The target is a VOC family protein from Robertmurraya.

Target sequence: MRVHHYGIEVKDMEKSISFYKKALHFQIEKKVKFMEEEIVFLRLEDVRLELFLGDHVNKVSHTHICFEVPCITEVLLRCKEYDYCIVEGPYELEIGWKTAFVTGPSNETIEFLQMSLR

Starting binder sequence: GAFDLALFMSALVFQARRKIRDNPGLTESDLDRAADEALRQADSPEERRIVIQVARLARERLREQRRRARQQ

Predicted structure:
């Protein structure tokens, strides 16, 4: 298991991009708009960041960690043994890539990603 | 270097999941518009295929959520 990326909810996209680029030397890899959300992908070597604007109506942060795992089904079975763990997915796309989301014991969002071509 | 397609897929699924959960008034027409917007921004055939698949999964999730709401 390894970290694949971090998703970071930001309040001011331009200020956040400037900080990660100038202070931390990240590069912009891509920008996309989806479901009225601006998403900015930053990269520094093997470190991947996904920046997205927060919902001003909802105060709950959606910042999360995505772990790459060899078998998502096994991880989700272990998570389901905990009553607080709400499991969403797995969502399967082409080439057998799967992703899922779980709620940790502190109400944190954790993502798992399986890449079948490994 | 190539942009990470698994990251692209993950981010779109995350946003779709979040929007459906947090916006009870979201419609399938809203999902169709979001998919069209993302398709216009896609840089490759692979990205287009990911957008189409994410849109399909989002529609299935929205329909499931509506069914559960009606059974309450």
């Amino acid at each position: 298991m390894r970290v694949h990326h971090y998703g970071i909810e930001v309040k001011d996209m331009e200020k956040s991009i400037s900080f990660y680029k100038k202070a931390l030397h990240f590069q912009i890899e891509k920008k996309v708009k989806f479901m009225e959300e601006e998403i900015v992908f930053l990269r520094l070597e093997d470190v991947r960041l996904e920046l997205f604007l927060g919902d001003h109506v909802n105060k709950v942060s959606h910042t999360h960690i995505c772990f790459e795992v060899p078998c998502i089904t096994e991880v989700l079975l272990r998570c389901k043994e905990y009553d607080y763990c709400i499991v969403e997915g797995p969502y399967e796309l082409e080439i057998g890539w799967k992703t899922a989301f779980v709620t940790g014991p502190s109400n944190e969002t954790i993502e798992f990603l399986q890449m079948s071509l490994r | 270097g190539a942009f990470d397609l698994a990251l692209f897929m993950s981010a779109l699924v995350f946003q779709a999941r979040r929007k459906i959960r947090d916006n009870p008034g979201l419609t399938e027409s809203d999902l169709d518009r979001a998919a069209d917007e993302a398709l216009r921004q896609a840089d490759s055939p692979e990205e287009r295929r990911i957008v189409i698949q994410v849109a399909r999964l989002a529609r299935e999730r929205l329909r499931e959520q509506r069914r559960r709401a009606r059974q309450q």

All structures and outcomes here are computed predictions, and none comes from an experiment.

## Design 1

What does A6→K, in the binder's first helix, do to the starting design?

Predicted binding is about the same. Alanine rests against target W97 and M115. Lysine keeps W97, trades M115 for S116 and forms a salt bridge with target E68. Exposed charge pairs compete with water, which may explain the lack of gain. The starting design remains the incumbent.

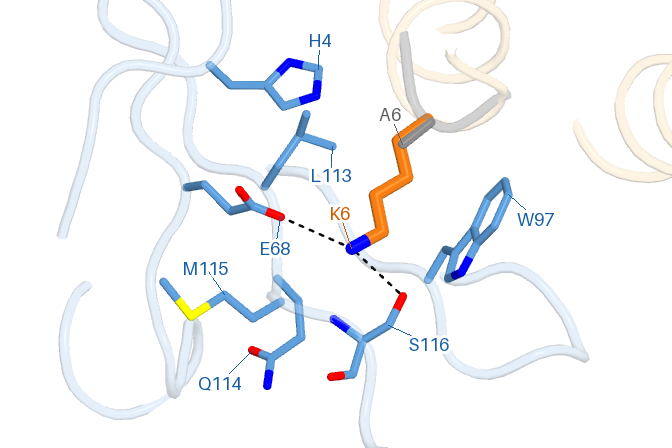
A6→K near target E68, W97, M115 and S116, with the old side chain gray, the new one orange and target residues blue. Each close-up shows one of several predicted models, with close polar atoms joined by dashes; a bond that most other predictions lack is treated as absent in the text.

## Design 2

How does A16→S, further along that helix, compare with the incumbent?

The calculation has no real preference. Alanine and serine both only graze target F34 and M35, so the added hydroxyl finds no evident partner there. Binder F14 loses contact with target H62, and the swap is dropped.

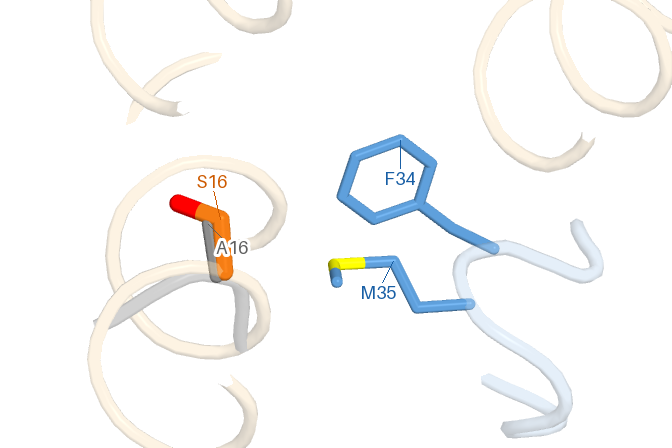
A16→S beside target F34 and M35.

## Design 3

What follows from A38→I in the second helix?

Predicted binding hardly moves, and the incumbent stays. Alanine meets target F34, while the larger isoleucine also reaches V32. However, binder F8 and L12 lose their contacts with those same residues, so the swap may simply redistribute the hydrophobic packing.

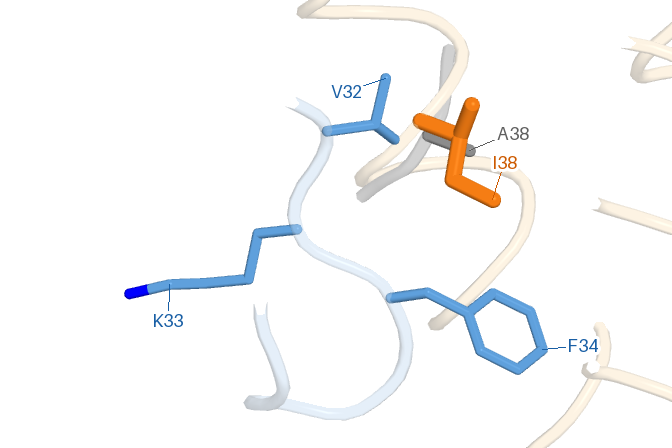
A38→I with target V32, K33 and F34.

## Design 4

Does F3→H, in the opening loop, alter the prediction?

Not appreciably, so the incumbent stays. Phenylalanine lies against target E29, K30 and F41, whereas histidine hydrogen-bonds to target H4 and touches R48 and M115. Binder D4 shifts its salt bridge from target R48 to R43 and comes near the like-charged E29. The loop appears to have comparable alternative arrangements.

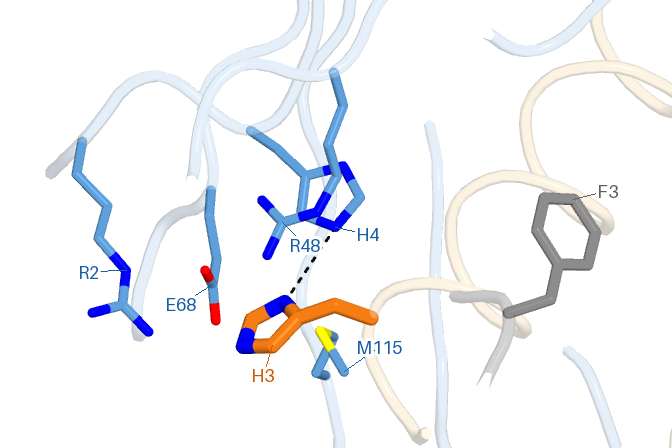
F3→H near target H4, R48 and M115, with the old binder overlaid on the new pose.

## Design 5

How does R17→Y in the first helix fare together with R56→H and L57→W in the third?

The calculation rates them level with the incumbent, and none is kept. Tyrosine replaces arginine's salt bridge to target E88 with a hydrogen bond, still touching F101. Position 56 gives up a marginal contact with target E92, while tryptophan adds Y91 to leucine's contact with target L93. Gains and losses may cancel.

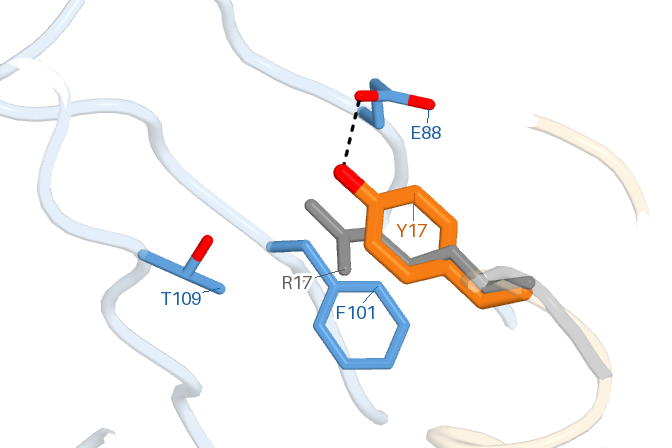
R17→Y with target E88, F101 and T109.

## Design 6

What happens with Q41→W in the second helix, D43→Q in the following loop and R61→F in the third helix?

Predicted binding is essentially unchanged. Tryptophan spreads over target K31, V32 and K33 but loses glutamine's hydrogen bond to the K33 backbone. Position 43 exchanges a salt bridge with target K30 for a hydrogen bond, and position 61 leaves target E88 to lie against Y91. Trading these polar links for ring contacts brings no net benefit, and the incumbent stands.

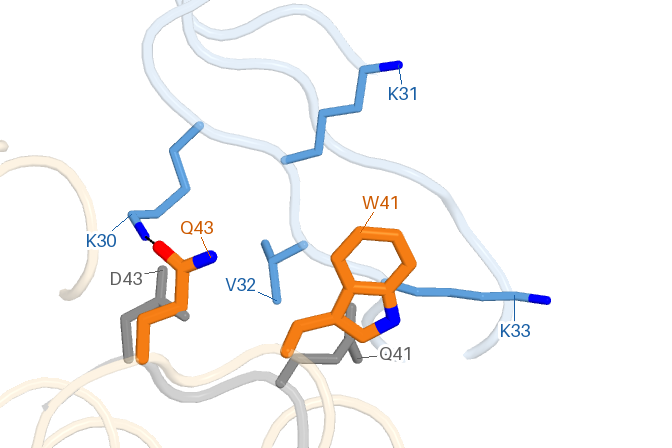
Q41→W and D43→Q along target K30, K31, V32 and K33.

## Design 7

Where do M9→F in the first helix, L26→M in the next loop and A38→L in the second helix leave the design?

Predicted binding is stronger, and this becomes the incumbent. Phenylalanine retains methionine's contacts with target L93, W97 and T99 and extends to K98 and L113. Position 26 still touches target M35, and leucine at 38 adds target V32 to F34.

A broad ring plausibly fills the largely hydrophobic site around position 9 better, but the gain belongs to the three swaps together.

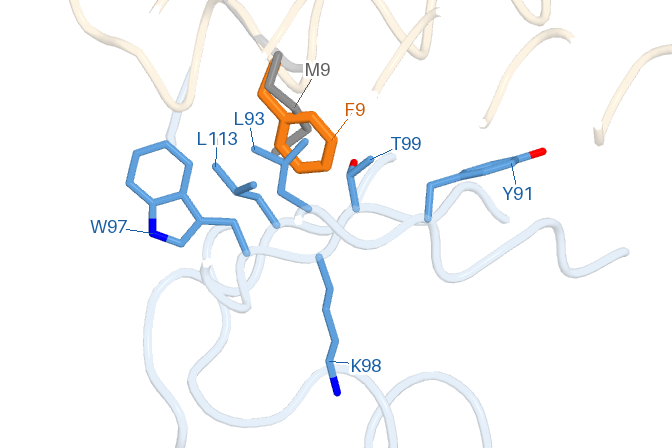
M9→F among target L93, W97, K98, T99 and L113.

## Design 8

What does A16→S do in the new incumbent?

This time the calculation favors it, and serine is carried forward. Either side chain merely brushes target F34. Elsewhere, binder R61 gains a hydrogen bond to target Y91, and binder D4 loses some packing against target R48. The local contacts do not explain the gain, but a swap's effect can evidently depend on the surrounding sequence.

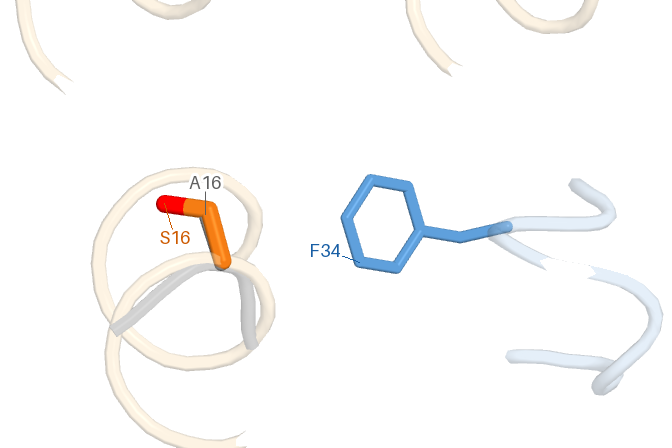
A16→S beside target F34.

## Design 9

How is F9→Q, in the first helix, judged?

Predicted binding is much weaker, so F9 stays. Glutamine still touches target L93 and W97 but loses K98, T99 and L113. A smaller, polar side chain probably leaves the site underfilled, and a new hydrogen bond from binder Q53 to target E94 does not compensate.

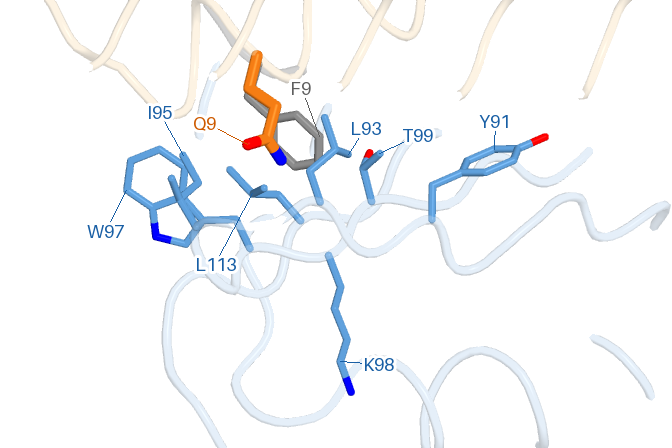
F9→Q with target L93, W97, K98, T99 and L113.

## Design 10

What comes of D32→N in the second helix?

The prediction barely shifts, and the incumbent is retained. Neither aspartate nor asparagine makes a consistent contact with the target, which probably explains why removing this charge matters so little.

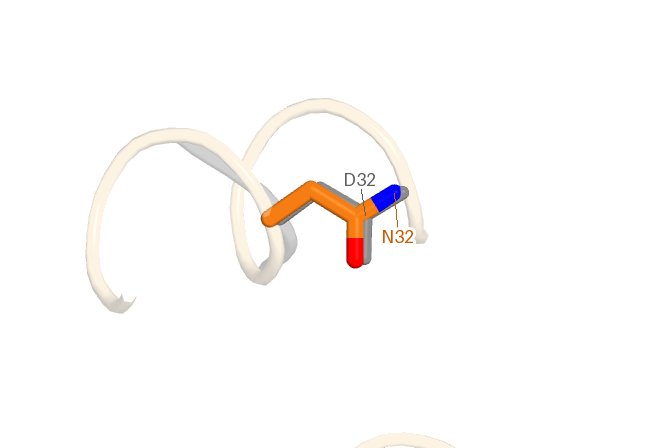
D32→N, with no target residue near enough to be drawn.

## Design 11

How do D4→E in the opening loop and L5→I and F14→L in the first helix perform together?

The calculation strongly disfavors them, and all are discarded. Aspartate's salt bridge to target R48 gives way to a glutamate near the like-charged target E29. Position 5 leaves target W97 and only skims E94. Leucine at 14 keeps target H64 and F101 but loses F52.

Binder F9 also slips off target W97 and K98. Charge repulsion and poorer aromatic packing could both contribute, but no single swap can be blamed.

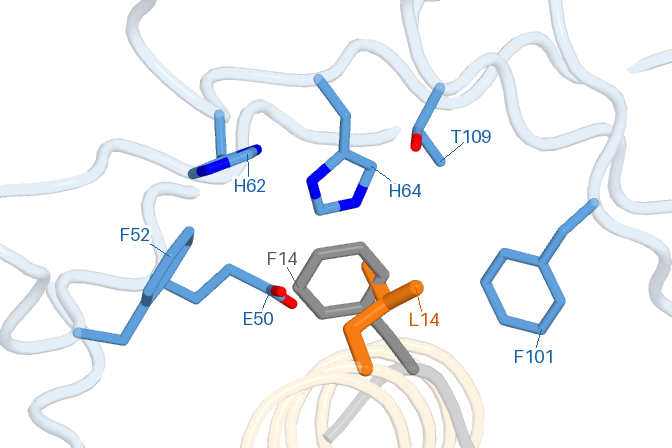
F14→L among target F52, H62, H64 and F101.

## Design 12

What is the effect of F9→L, a swap between hydrophobic residues?

Predicted binding is far weaker, and the incumbent keeps F9. Like glutamine, leucine holds target L93 and W97 while missing K98, T99 and L113. Hydrophobicity alone therefore seems insufficient: the site appears to reward the ring's reach and flat shape.

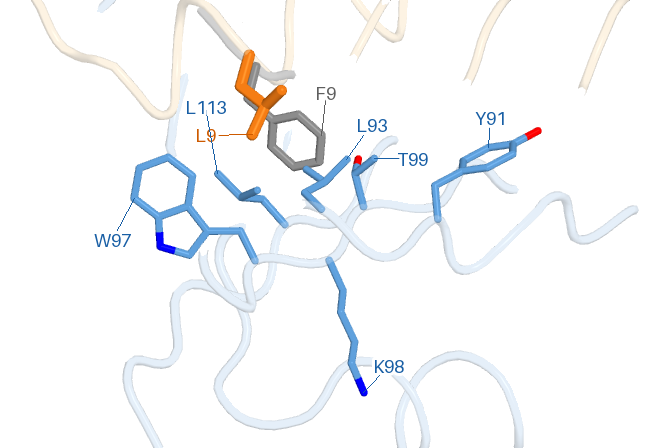
F9→L with target L93, W97, K98, T99 and L113.

## Design 13

How does R61→I, in the third helix, compare?

It is favored by the calculation and becomes the incumbent. Arginine forms a salt bridge with target E88 and a hydrogen bond with Y91. Isoleucine instead sits against Y91, while binder R21 picks up a salt bridge to E88. The binder may thus gain nonpolar packing without leaving that acid short of partners.

Phenylalanine here also reached Y91 without a gain, though two other swaps accompanied it.

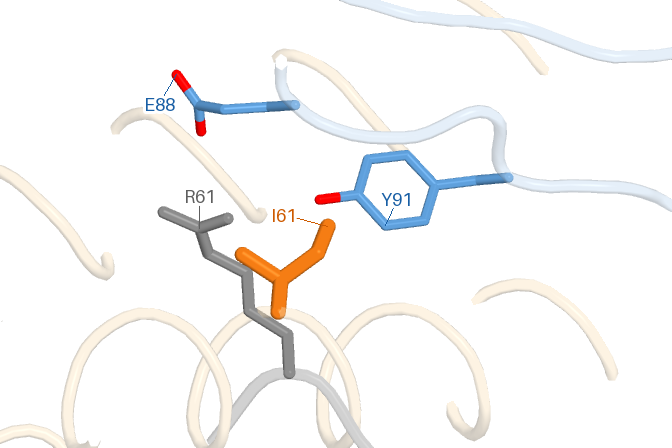
R61→I with target E88 and Y91.

## Design 14

What does L38→F do in the second helix?

Predicted binding stays about level, so leucine remains. Phenylalanine adds target K33 to leucine's contacts with V32 and F34, while binder A34 loses touch with target F34. As with isoleucine earlier, extra bulk here seems to shift contacts around without improving the fit.

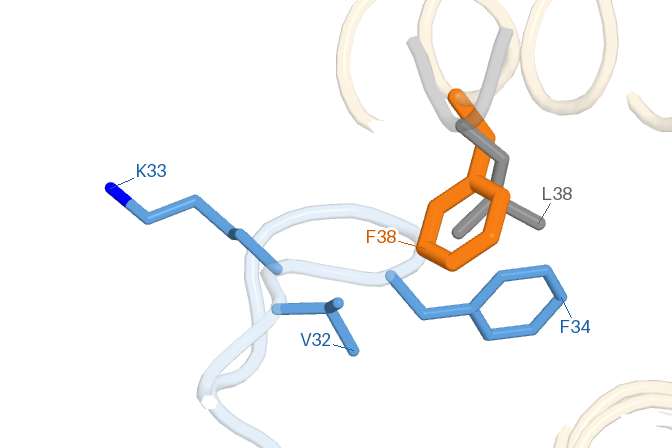
L38→F against target V32, K33 and F34.

## Design 15

What results from V13→I in the first helix, with E47→A and Q53→N in the third?

The set is heavily disfavored by the calculation, and the incumbent stands. Isoleucine meets the same target residues as valine: Y91, T99 and F101. Alanine removes the salt bridge to target K30. The shorter asparagine stays against target L93 and E94 but loses the hydrogen bond to the E94 backbone.

Binder F9 also loses target L113. The missing polar links or crowding at position 13 could be responsible, and this design cannot separate them.

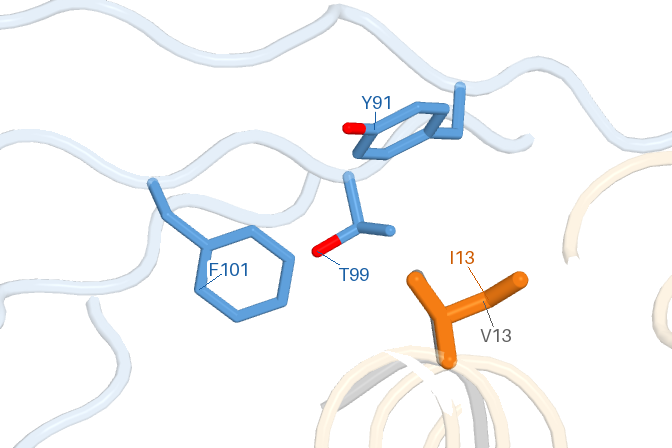
V13→I among target Y91, T99 and F101.

## Design 16

How do L5→V, R17→M and R21→V, all in the first helix, fare?

Predicted binding falls sharply, and none is adopted. Position 5 still touches target W97. Methionine at 17 keeps contact with target E88 and F101 and adds Y91, but cannot form a salt bridge. Valine at 21 loses contact with the target altogether.

Both arginine bridges to E88 disappear, a plausible though unisolated cause. The tolerated R17→Y, by contrast, kept a hydrogen bond to E88, and R61 was still present then.

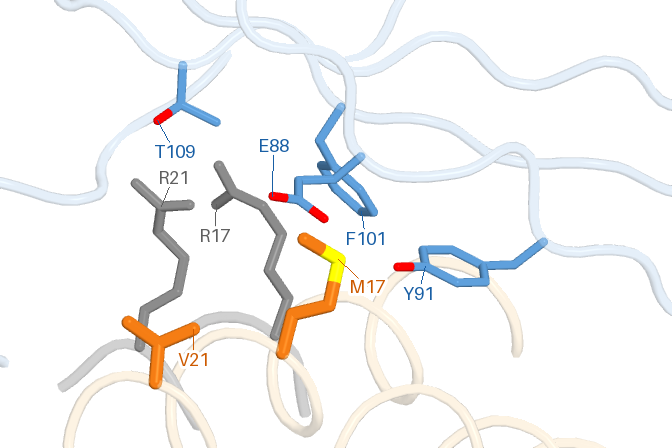
R17→M and R21→V near target E88, Y91 and F101.

## Design 17

What about L5→Q alone, at the start of the first helix?

The calculation sees little difference, and leucine is kept. Glutamine lies against target W97 as leucine does, suggesting that this contact does not require a strongly hydrophobic side chain.

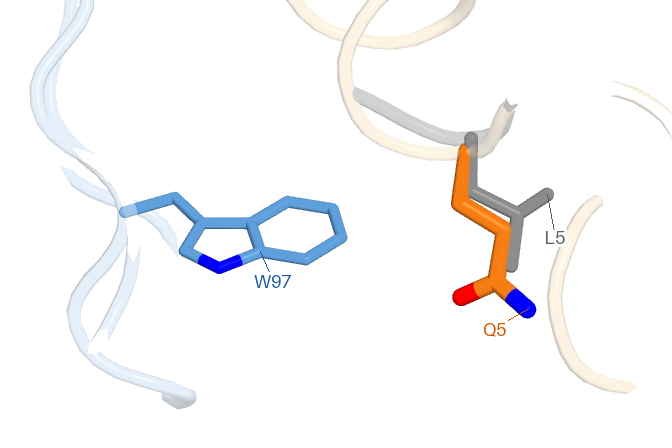
L5→Q beside target W97.

## What the target wants

The best overall is design 13, whose predicted binding is much stronger than the starting design's, with a confidently modelled interface. It carries M9→F, A16→S, L26→M, A38→L and R61→I.

Final binder sequence: GAFDLALFFSALVFQSRRKIRDNPGMTESDLDRAADELLRQADSPEERRIVIQVARLAREILREQRRRARQQ

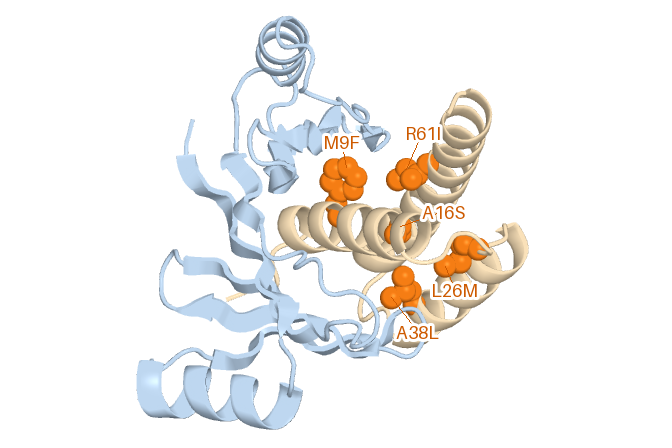
The final complex, with the target pale blue, the binder pale orange and side chains that differ from the start as orange spheres.

The binder's first helix carries most of the interface. The predictions most clearly favor phenylalanine at binder position 9, spanning target L93, W97, K98, T99 and L113. They also favor isoleucine over arginine at 61, against target Y91, with binder R17 and R21 pairing with target E88. Serine at 16 is favored in the later sequence, for unclear reasons.

Evidence from grouped swaps supports keeping binder F14 against target F52, H64 and F101, and a compact V13 against target Y91, T99 and F101. It likewise supports the binder's polar links from D4 to target R48, E47 to target K30 and Q53 to the target's E94 backbone. Binder positions 3, 5, 6, 32 and 38 tolerate the single swaps tried.

Above all, the predictions disfavor leucine or glutamine at position 9, and they caution against combinations that strip away the charged partners of target E88 or other polar links around the hydrophobic center.